Interviewer: The target is a KH domain-containing protein from Bdellovibrio: MSTKFPVVIKRVLKADSDSLPTEPLTPVRDPQTQDLARKQILEIINFALKKLVSQPEKTEAEIQIGERTTLFVINTIQTDFGRILGSGGKTIGSLRTLVTAMAANQGIRAVVQIANEESYFLNKNHGK

The starting nanobody, numbered sequentially rather than by an antibody scheme, is: QVQLVESGGGLVQAGGSLKVSCAASGRLSSTYRVAWFRQAPGKEREFVSGIWASGGTDYADSVKGRFTISRDNTKNTVSLQMDSLKPEDTAVYYCAAKNLYYAGGFSEGAFQYWGQGTQVTVSS

The predicted pose of the binder on its target:
Amino acid sequence: MSTKFPVVIKRVLKADSDSLPTEPLTPVRDPQTQDLARKQILEIINFALKKLVSQPEKTEAEIQIGERTTLFVINTIQTDFGRILGSGGKTIGSLRTLVTAMAANQGIRAVVQIANEESYFLNKNHGK
Amino acid sequence: QVQLVESGGGLVQAGGSLKVSCAASGRLSSTYRVAWFRQAPGKEREFVSGIWASGGTDYADSVKGRFTISRDNTKNTVSLQMDSLKPEDTAVYYCAAKNLYYAGGFSEGAFQYWGQGTQVTVSS
């Protein structure tokens, strides 16, 4: 499975309006407003990451929009994983909490992940 | 929305140098990641080099030390300087771009925009 979430595109086929129907599980803003919010949250994430890492030029988050969840995927170099995670995962945990709150204000369920995080922990264990 | 055109391909002797360039019709802003891929006859397309939206660069192991990727924001181009060329570098070279609003990193399938390719042939 190449992604953590299934990707589902909800298509709106109405000919006379750009507005989209409201989803029943969460408050849904119009699609343009939600897209702006995702981009603004991405900018906040990327600004914070660049202050945490040793190589900001090789660190950036990307957006993956799933069926019910917006995933912010952090790409970085292996040597910066620890800086983003923080002691006991406290730094990434704080970032996740902030992003969840900002996204919820806009009717977006958001998750933050570090790409290839599983490989980082495997390599750390195998390196003794 | 973004159109990519490669140039600079050609025939070169082994050990020689060549520069391929990728011109974009739209501005490749700080939210775009750009990469070069190549496809040799009978082989699958493979990653060659990429430039992060944030400015860093990555290279496939087979080209490290010989190839240099660069971005010129004034000309809205991304170039690949290829030195110490070998016959195994013979391929069609493709420029590709994606913005950060699509996940997948430098995976081939994550790139939204592709050029038509430019042929590089390295003779012995």

Designer: Every structure and every effect on binding here is computed, not measured.

Interviewer: What does W52E/T57W do in the binder's CDR2?

Designer: Trp52 lies against the target's Lys58, Thr59, Glu60 and Asn75, and Thr57 has a backbone hydrogen bond with that lysine. The design scores far below the start, with no reliable placement. Trading a broad ring for an acid beside target Glu60 may contribute.

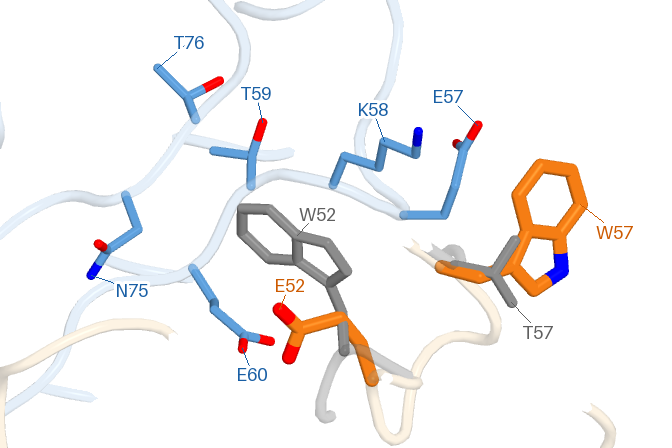
W52E/T57W near target Lys58, Thr59, Glu60 and Asn75, with old side chains gray, new ones orange and target residues blue. Dashes in these pictures mark polar contacts in a single prediction; the discussion ignores those that don't recur across predictions.

Interviewer: And G55Y/T57D?

Designer: Binder Gly55 only grazes target Glu57, while Thr57 bonds to target Lys58. The calculation strongly disfavors the pair and settles on no clear pose. Added bulk or negative charge may sit badly near Glu57.

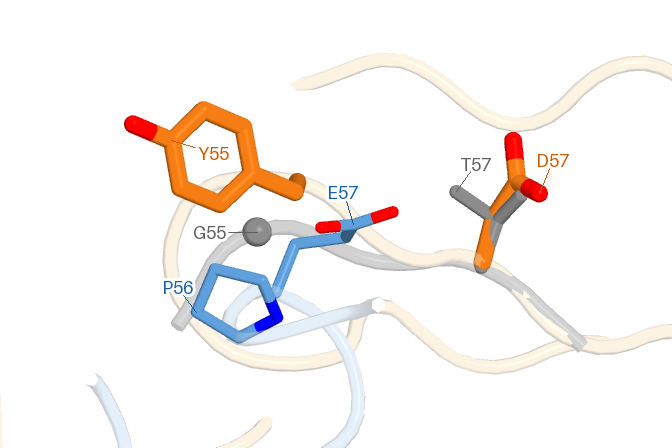
G55Y/T57D beside target Pro56 and Glu57.

Interviewer: How about A53R/S54A?

Designer: Both original residues hydrogen-bond to target Glu60, and Ser54 also to target Glu57's backbone. This design scores above the start and becomes the running best. Arg53 rests on Glu60 and forms a salt bridge, plausibly outweighing the lost hydrogen bonds, while Ala54 still touches Glu57.

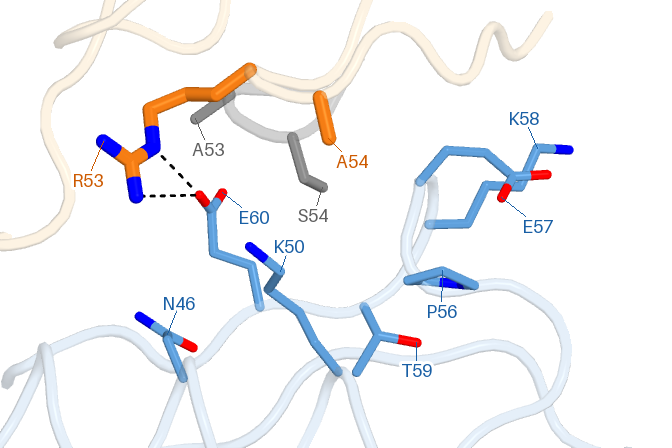
A53R/S54A with target Glu57 and Glu60.

Interviewer: What happens with W52D/G105R?

Designer: Trp52 covers the target's Lys58 to Glu60 stretch, and Gly105, in CDR3, bonds through its backbone to target Glu62. The result scores far below the running best, without a dependable pose. Again an acid replaces the tryptophan, though the arginine could also matter.

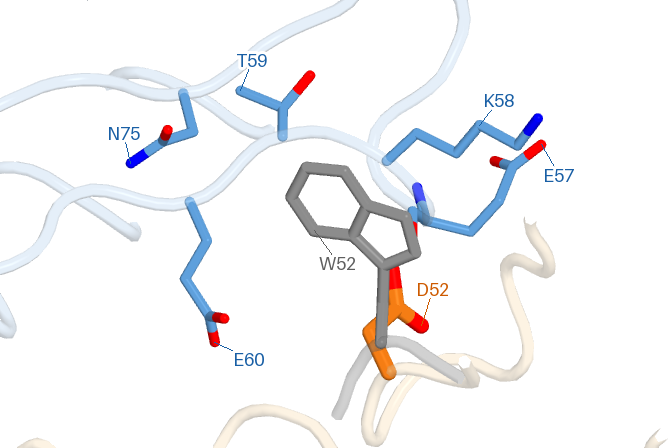
W52D near target Lys58, Glu60 and Asn75.

Interviewer: And R33Y/G55Y?

Designer: Arg33, in CDR1, forms salt bridges with target Glu60 and Glu62; Gly55 hardly reaches target Glu57. This is heavily disfavored, and its placement is uncertain. Losing the positive charge is a likely cost, but G55Y also appears in an earlier poor design.

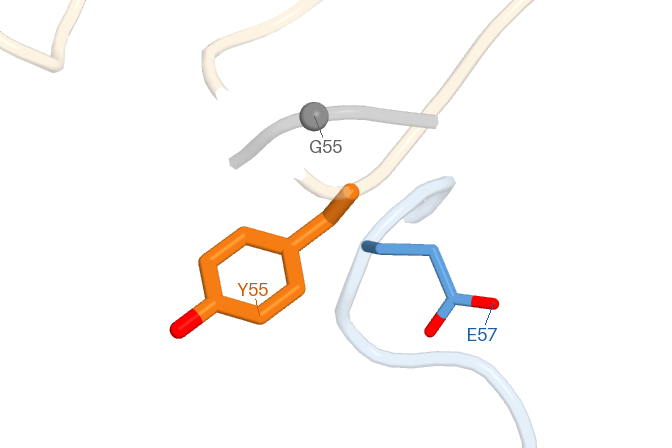
G55Y beside target Glu57.

Interviewer: What about A103P/G105L in CDR3?

Designer: Ala103 pairs backbones with target Ile63 and touches Val73; Gly105 bonds to target Glu62. The calculation favors this design, making it the running best. Pro103 lacks the Ile63 bond but nestles against target Glu62, Ile63, Gln64 and Val73. Leu105 keeps its backbone bond and reaches target Asn75, while binder Tyr101 exchanges target Lys39 for Ile65. Fuller coverage of the strands probably helps.

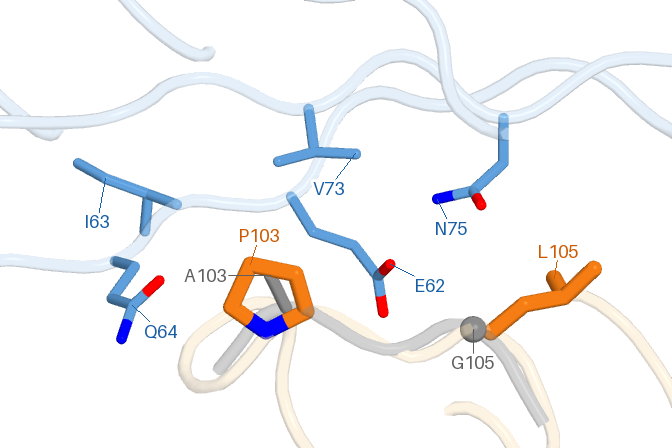
A103P/G105L with target Glu62, Ile63, Gln64, Val73 and Asn75.

Interviewer: How does G56N/L105I fare?

Designer: Binder Gly56 shares a backbone hydrogen bond with target Glu57, and Leu105 meets target Glu62 and Asn75. It scores far below the running best, with no trustworthy pose. The loop may need glycine's unusual backbone angles, or isoleucine's branching near the backbone may fit poorly.

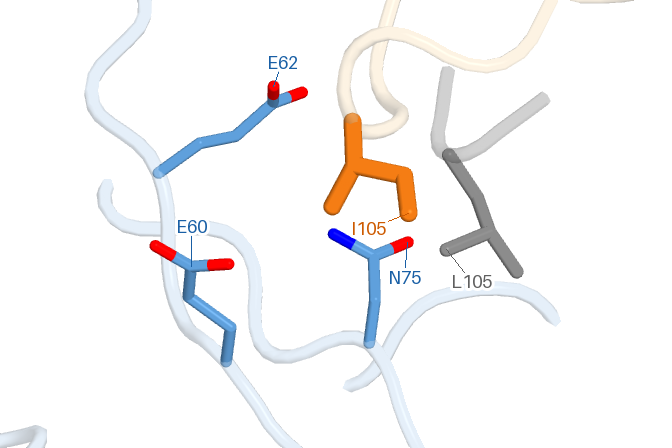
L105I near target Glu60, Glu62 and Asn75.

Interviewer: And R53N/D58W?

Designer: Binder Arg53 pairs with target Glu60, and binder Asp58 with target Lys58. The design is strongly disfavored, and no convincing complex emerges. Each mutation removes a complementary charge, which could explain the drop.

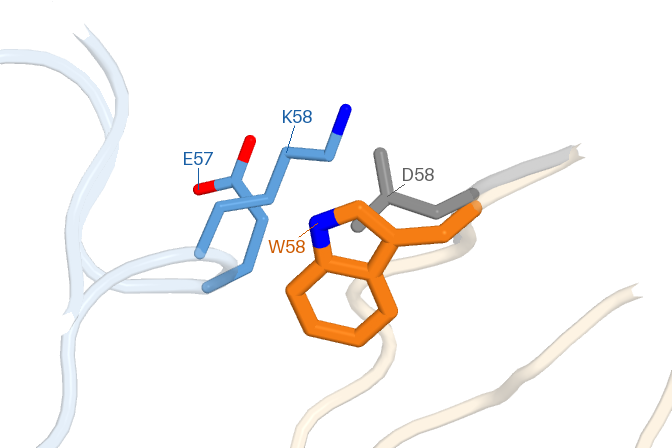
D58W beside target Glu57 and Lys58.

Interviewer: What does A54G/P103R do?

Designer: Ala54 touches target Glu57, and Pro103 sits on the target's strands. This scores below the running best. The pose shifts, with Arg103 forming a salt bridge to target Asp35 and touching Ile65, but also approaching the target's like-charged Arg38. Binder Arg33 loses its bridge to Glu62 and Arg53 its bridge to Glu60, probably more than the new pairing repays.

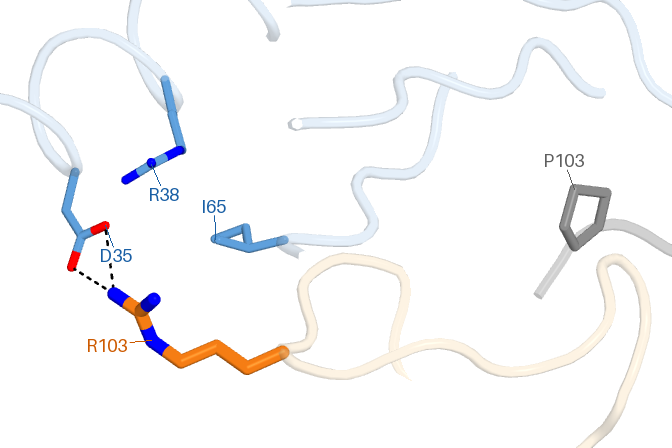
P103R with target Asp35, Arg38 and Ile65.

Interviewer: And K98R/P103A?

Designer: Lys98, in CDR3, bridges to target Glu62, which Pro103 also touches. The calculation disfavors this by a wide margin and cannot place it reliably. Earlier designs dock with Ala103, so I suspect the larger arginine head group, although nothing isolates it.

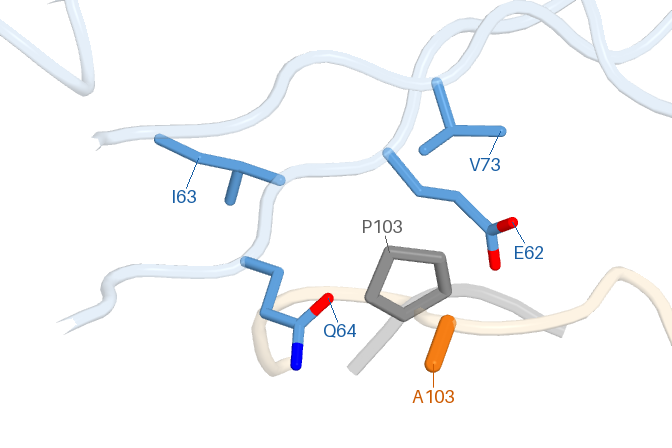
P103A against target Glu62, Ile63, Gln64 and Val73.

Interviewer: What about G56S/L100V?

Designer: Gly56 bonds to target Glu57. Binder Leu100 lies against target Leu42, Glu60 and Glu62 and pairs backbones with Ile63. The design scores far below the running best, its pose unresolved. Valine may be too short, or serine may strain CDR2.

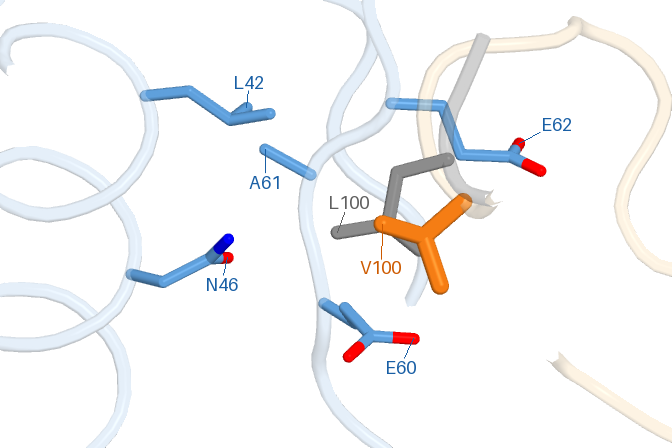
L100V near target Leu42, Glu60 and Glu62.

Interviewer: And L100D/P103R?

Designer: Both original residues contact the target strand at Glu62 and Ile63. This is strongly disfavored, with no credible placement. Since another design containing Arg103 still docks, suspicion falls on putting aspartate beside the target's glutamates.

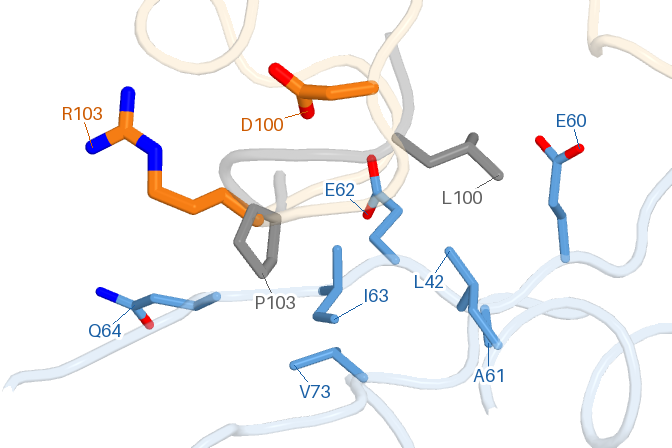
L100D/P103R with target Leu42, Glu60, Glu62 and Val73.

Interviewer: How does Y102N/E108P do?

Designer: In CDR3, Tyr102 pairs backbones with target Ile63, while Glu108 has no lasting target contact. It scores above the running best and takes its place. Asn102 keeps the same bond, and Pro108 makes no steady contact either, so the contacts don't explain the gain.

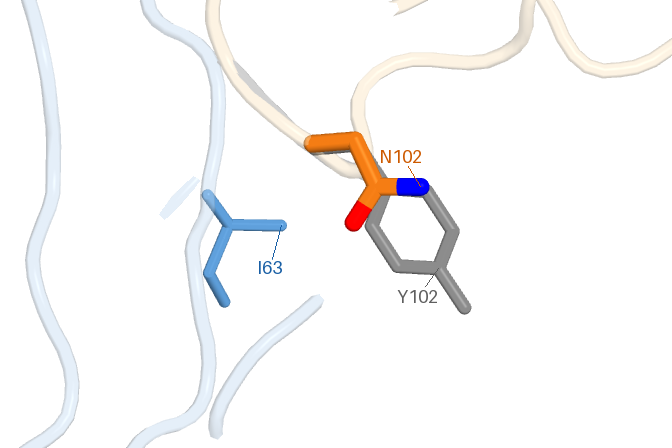
Y102N beside target Ile63.

Interviewer: What happens with G56I/L100D?

Designer: Gly56 holds the backbone of target Glu57, and Leu100 touches target Leu42, Glu60 and Glu62. The calculation heavily disfavors the pair, leaving the pose uncertain. A constrained CDR2 and charge repulsion at CDR3 are both plausible causes.

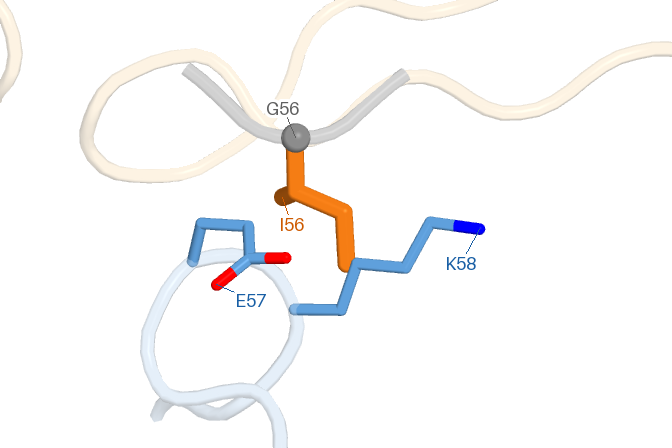
G56I near target Glu57 and Lys58.

Interviewer: And G56K/T57H?

Designer: The original residues make backbone hydrogen bonds with target Glu57 and Lys58, respectively. This scores far below the running best, without a clear binding mode. Lysine might seem suited to a nearby glutamate, but loop shape may matter more here.

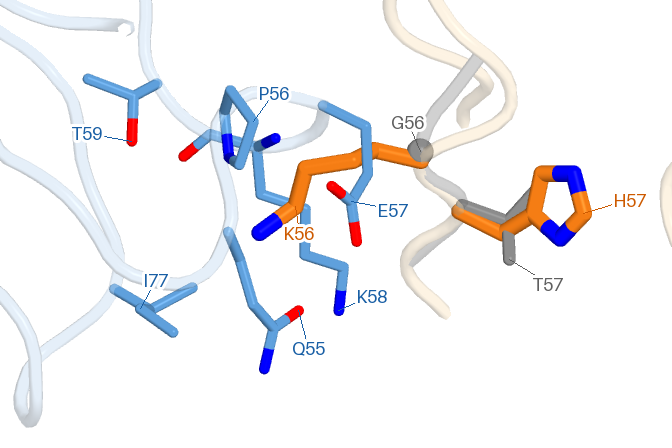
G56K/T57H with target Pro56, Glu57, Lys58 and Thr59.

Interviewer: What about R33H/N102A?

Designer: Arg33 bridges target Glu60 and Glu62, and Asn102 bonds to target Ile63. The design is strongly disfavored. His33 touches Glu60 without either salt bridge, and Ala102 only brushes the strand, losing the backbone bond. Histidine, shorter and mostly neutral, is probably a poor substitute, though both losses could count.

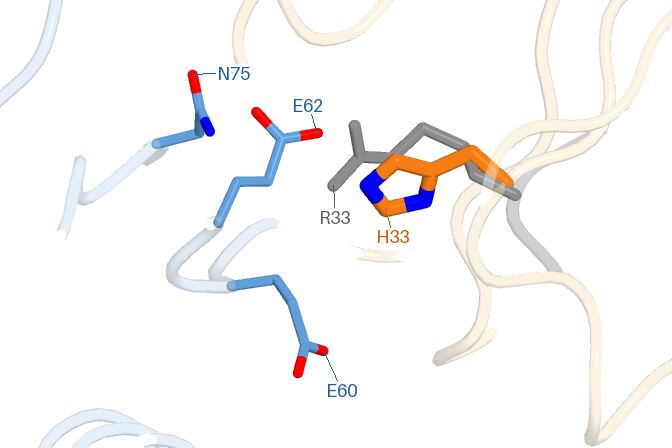
R33H near target Glu60, Glu62 and Asn75.

Interviewer: How does A54F/L105F fare?

Designer: Ala54 meets target Glu57, and Leu105 target Glu62 and Asn75. It scores far below the running best. Phe54 adds target Asn46, Lys50 and Glu60, but binder Arg53 switches its salt bridge from Glu60 to target Glu43. Phe105 keeps Asn75 and loses the Glu62 bond. The larger rings seem to displace useful polar contacts.

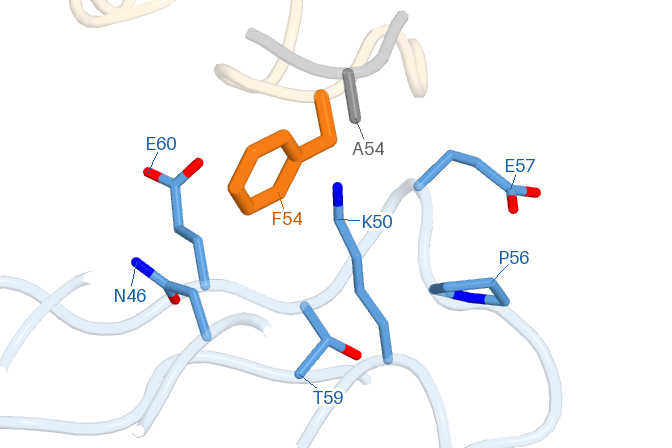
A54F with target Asn46, Lys50, Glu57 and Glu60.

Interviewer: And G56S/L100W?

Designer: Gly56 bonds to target Glu57, while Leu100 sits between the target's helical Leu42 and its acidic strand. The calculation strongly disfavors this and finds no reliable pose. Tryptophan may be too large, but the glycine substitution could equally be responsible.

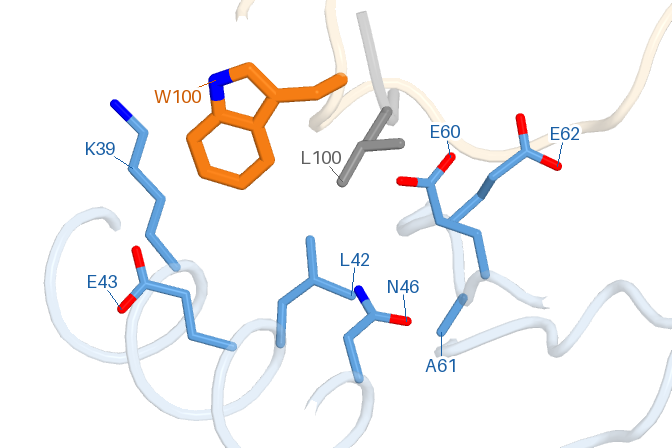
L100W near target Leu42, Asn46, Glu60 and Glu62.

Interviewer: Which design is best overall?

Designer: The one carrying A53R/S54A/Y102N/A103P/G105L/E108P, which scores far above the start and has a confidently predicted interface: QVQLVESGGGLVQAGGSLKVSCAASGRLSSTYRVAWFRQAPGKEREFVSGIWRAGGTDYADSVKGRFTISRDNTKNTVSLQMDSLKPEDTAVYYCAAKNLYNPGLFSPGAFQYWGQGTQVTVSS

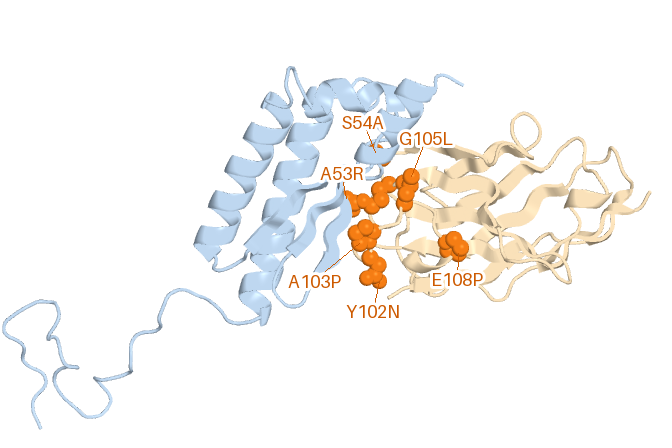
The final complex, with the target pale blue, the binder pale orange and side chains that differ from the start as orange spheres.

Interviewer: What does this target want from a binder?

Designer: The predictions favor complementary charges: binder Arg33, Arg53 and Lys98 around target Glu60 and Glu62, and binder Asp58 opposite target Lys58. In CDR2, they favor the broad aromatic Trp52, a small Ala54, and Gly56 and Thr57 making backbone bonds with the target's loop.

In CDR3, they favor Leu100 and Asn102 pairing with the backbone of target Ile63, and Gly104 and Leu105 bonding to target Glu62. Moderately sized nonpolar side chains supply packing, with Leu100 on target Leu42, Pro103 across the strands and Leu105 on target Asn75, while the ring of Tyr101 covers target Ile63 and Ile65.

They disfavor designs that put acids at binder positions 52 or 100, replace Gly56, disturb the salt bridges, or add large rings at 54, 55 or 105. Because every design changes two residues together, these preferences for individual positions remain inferences.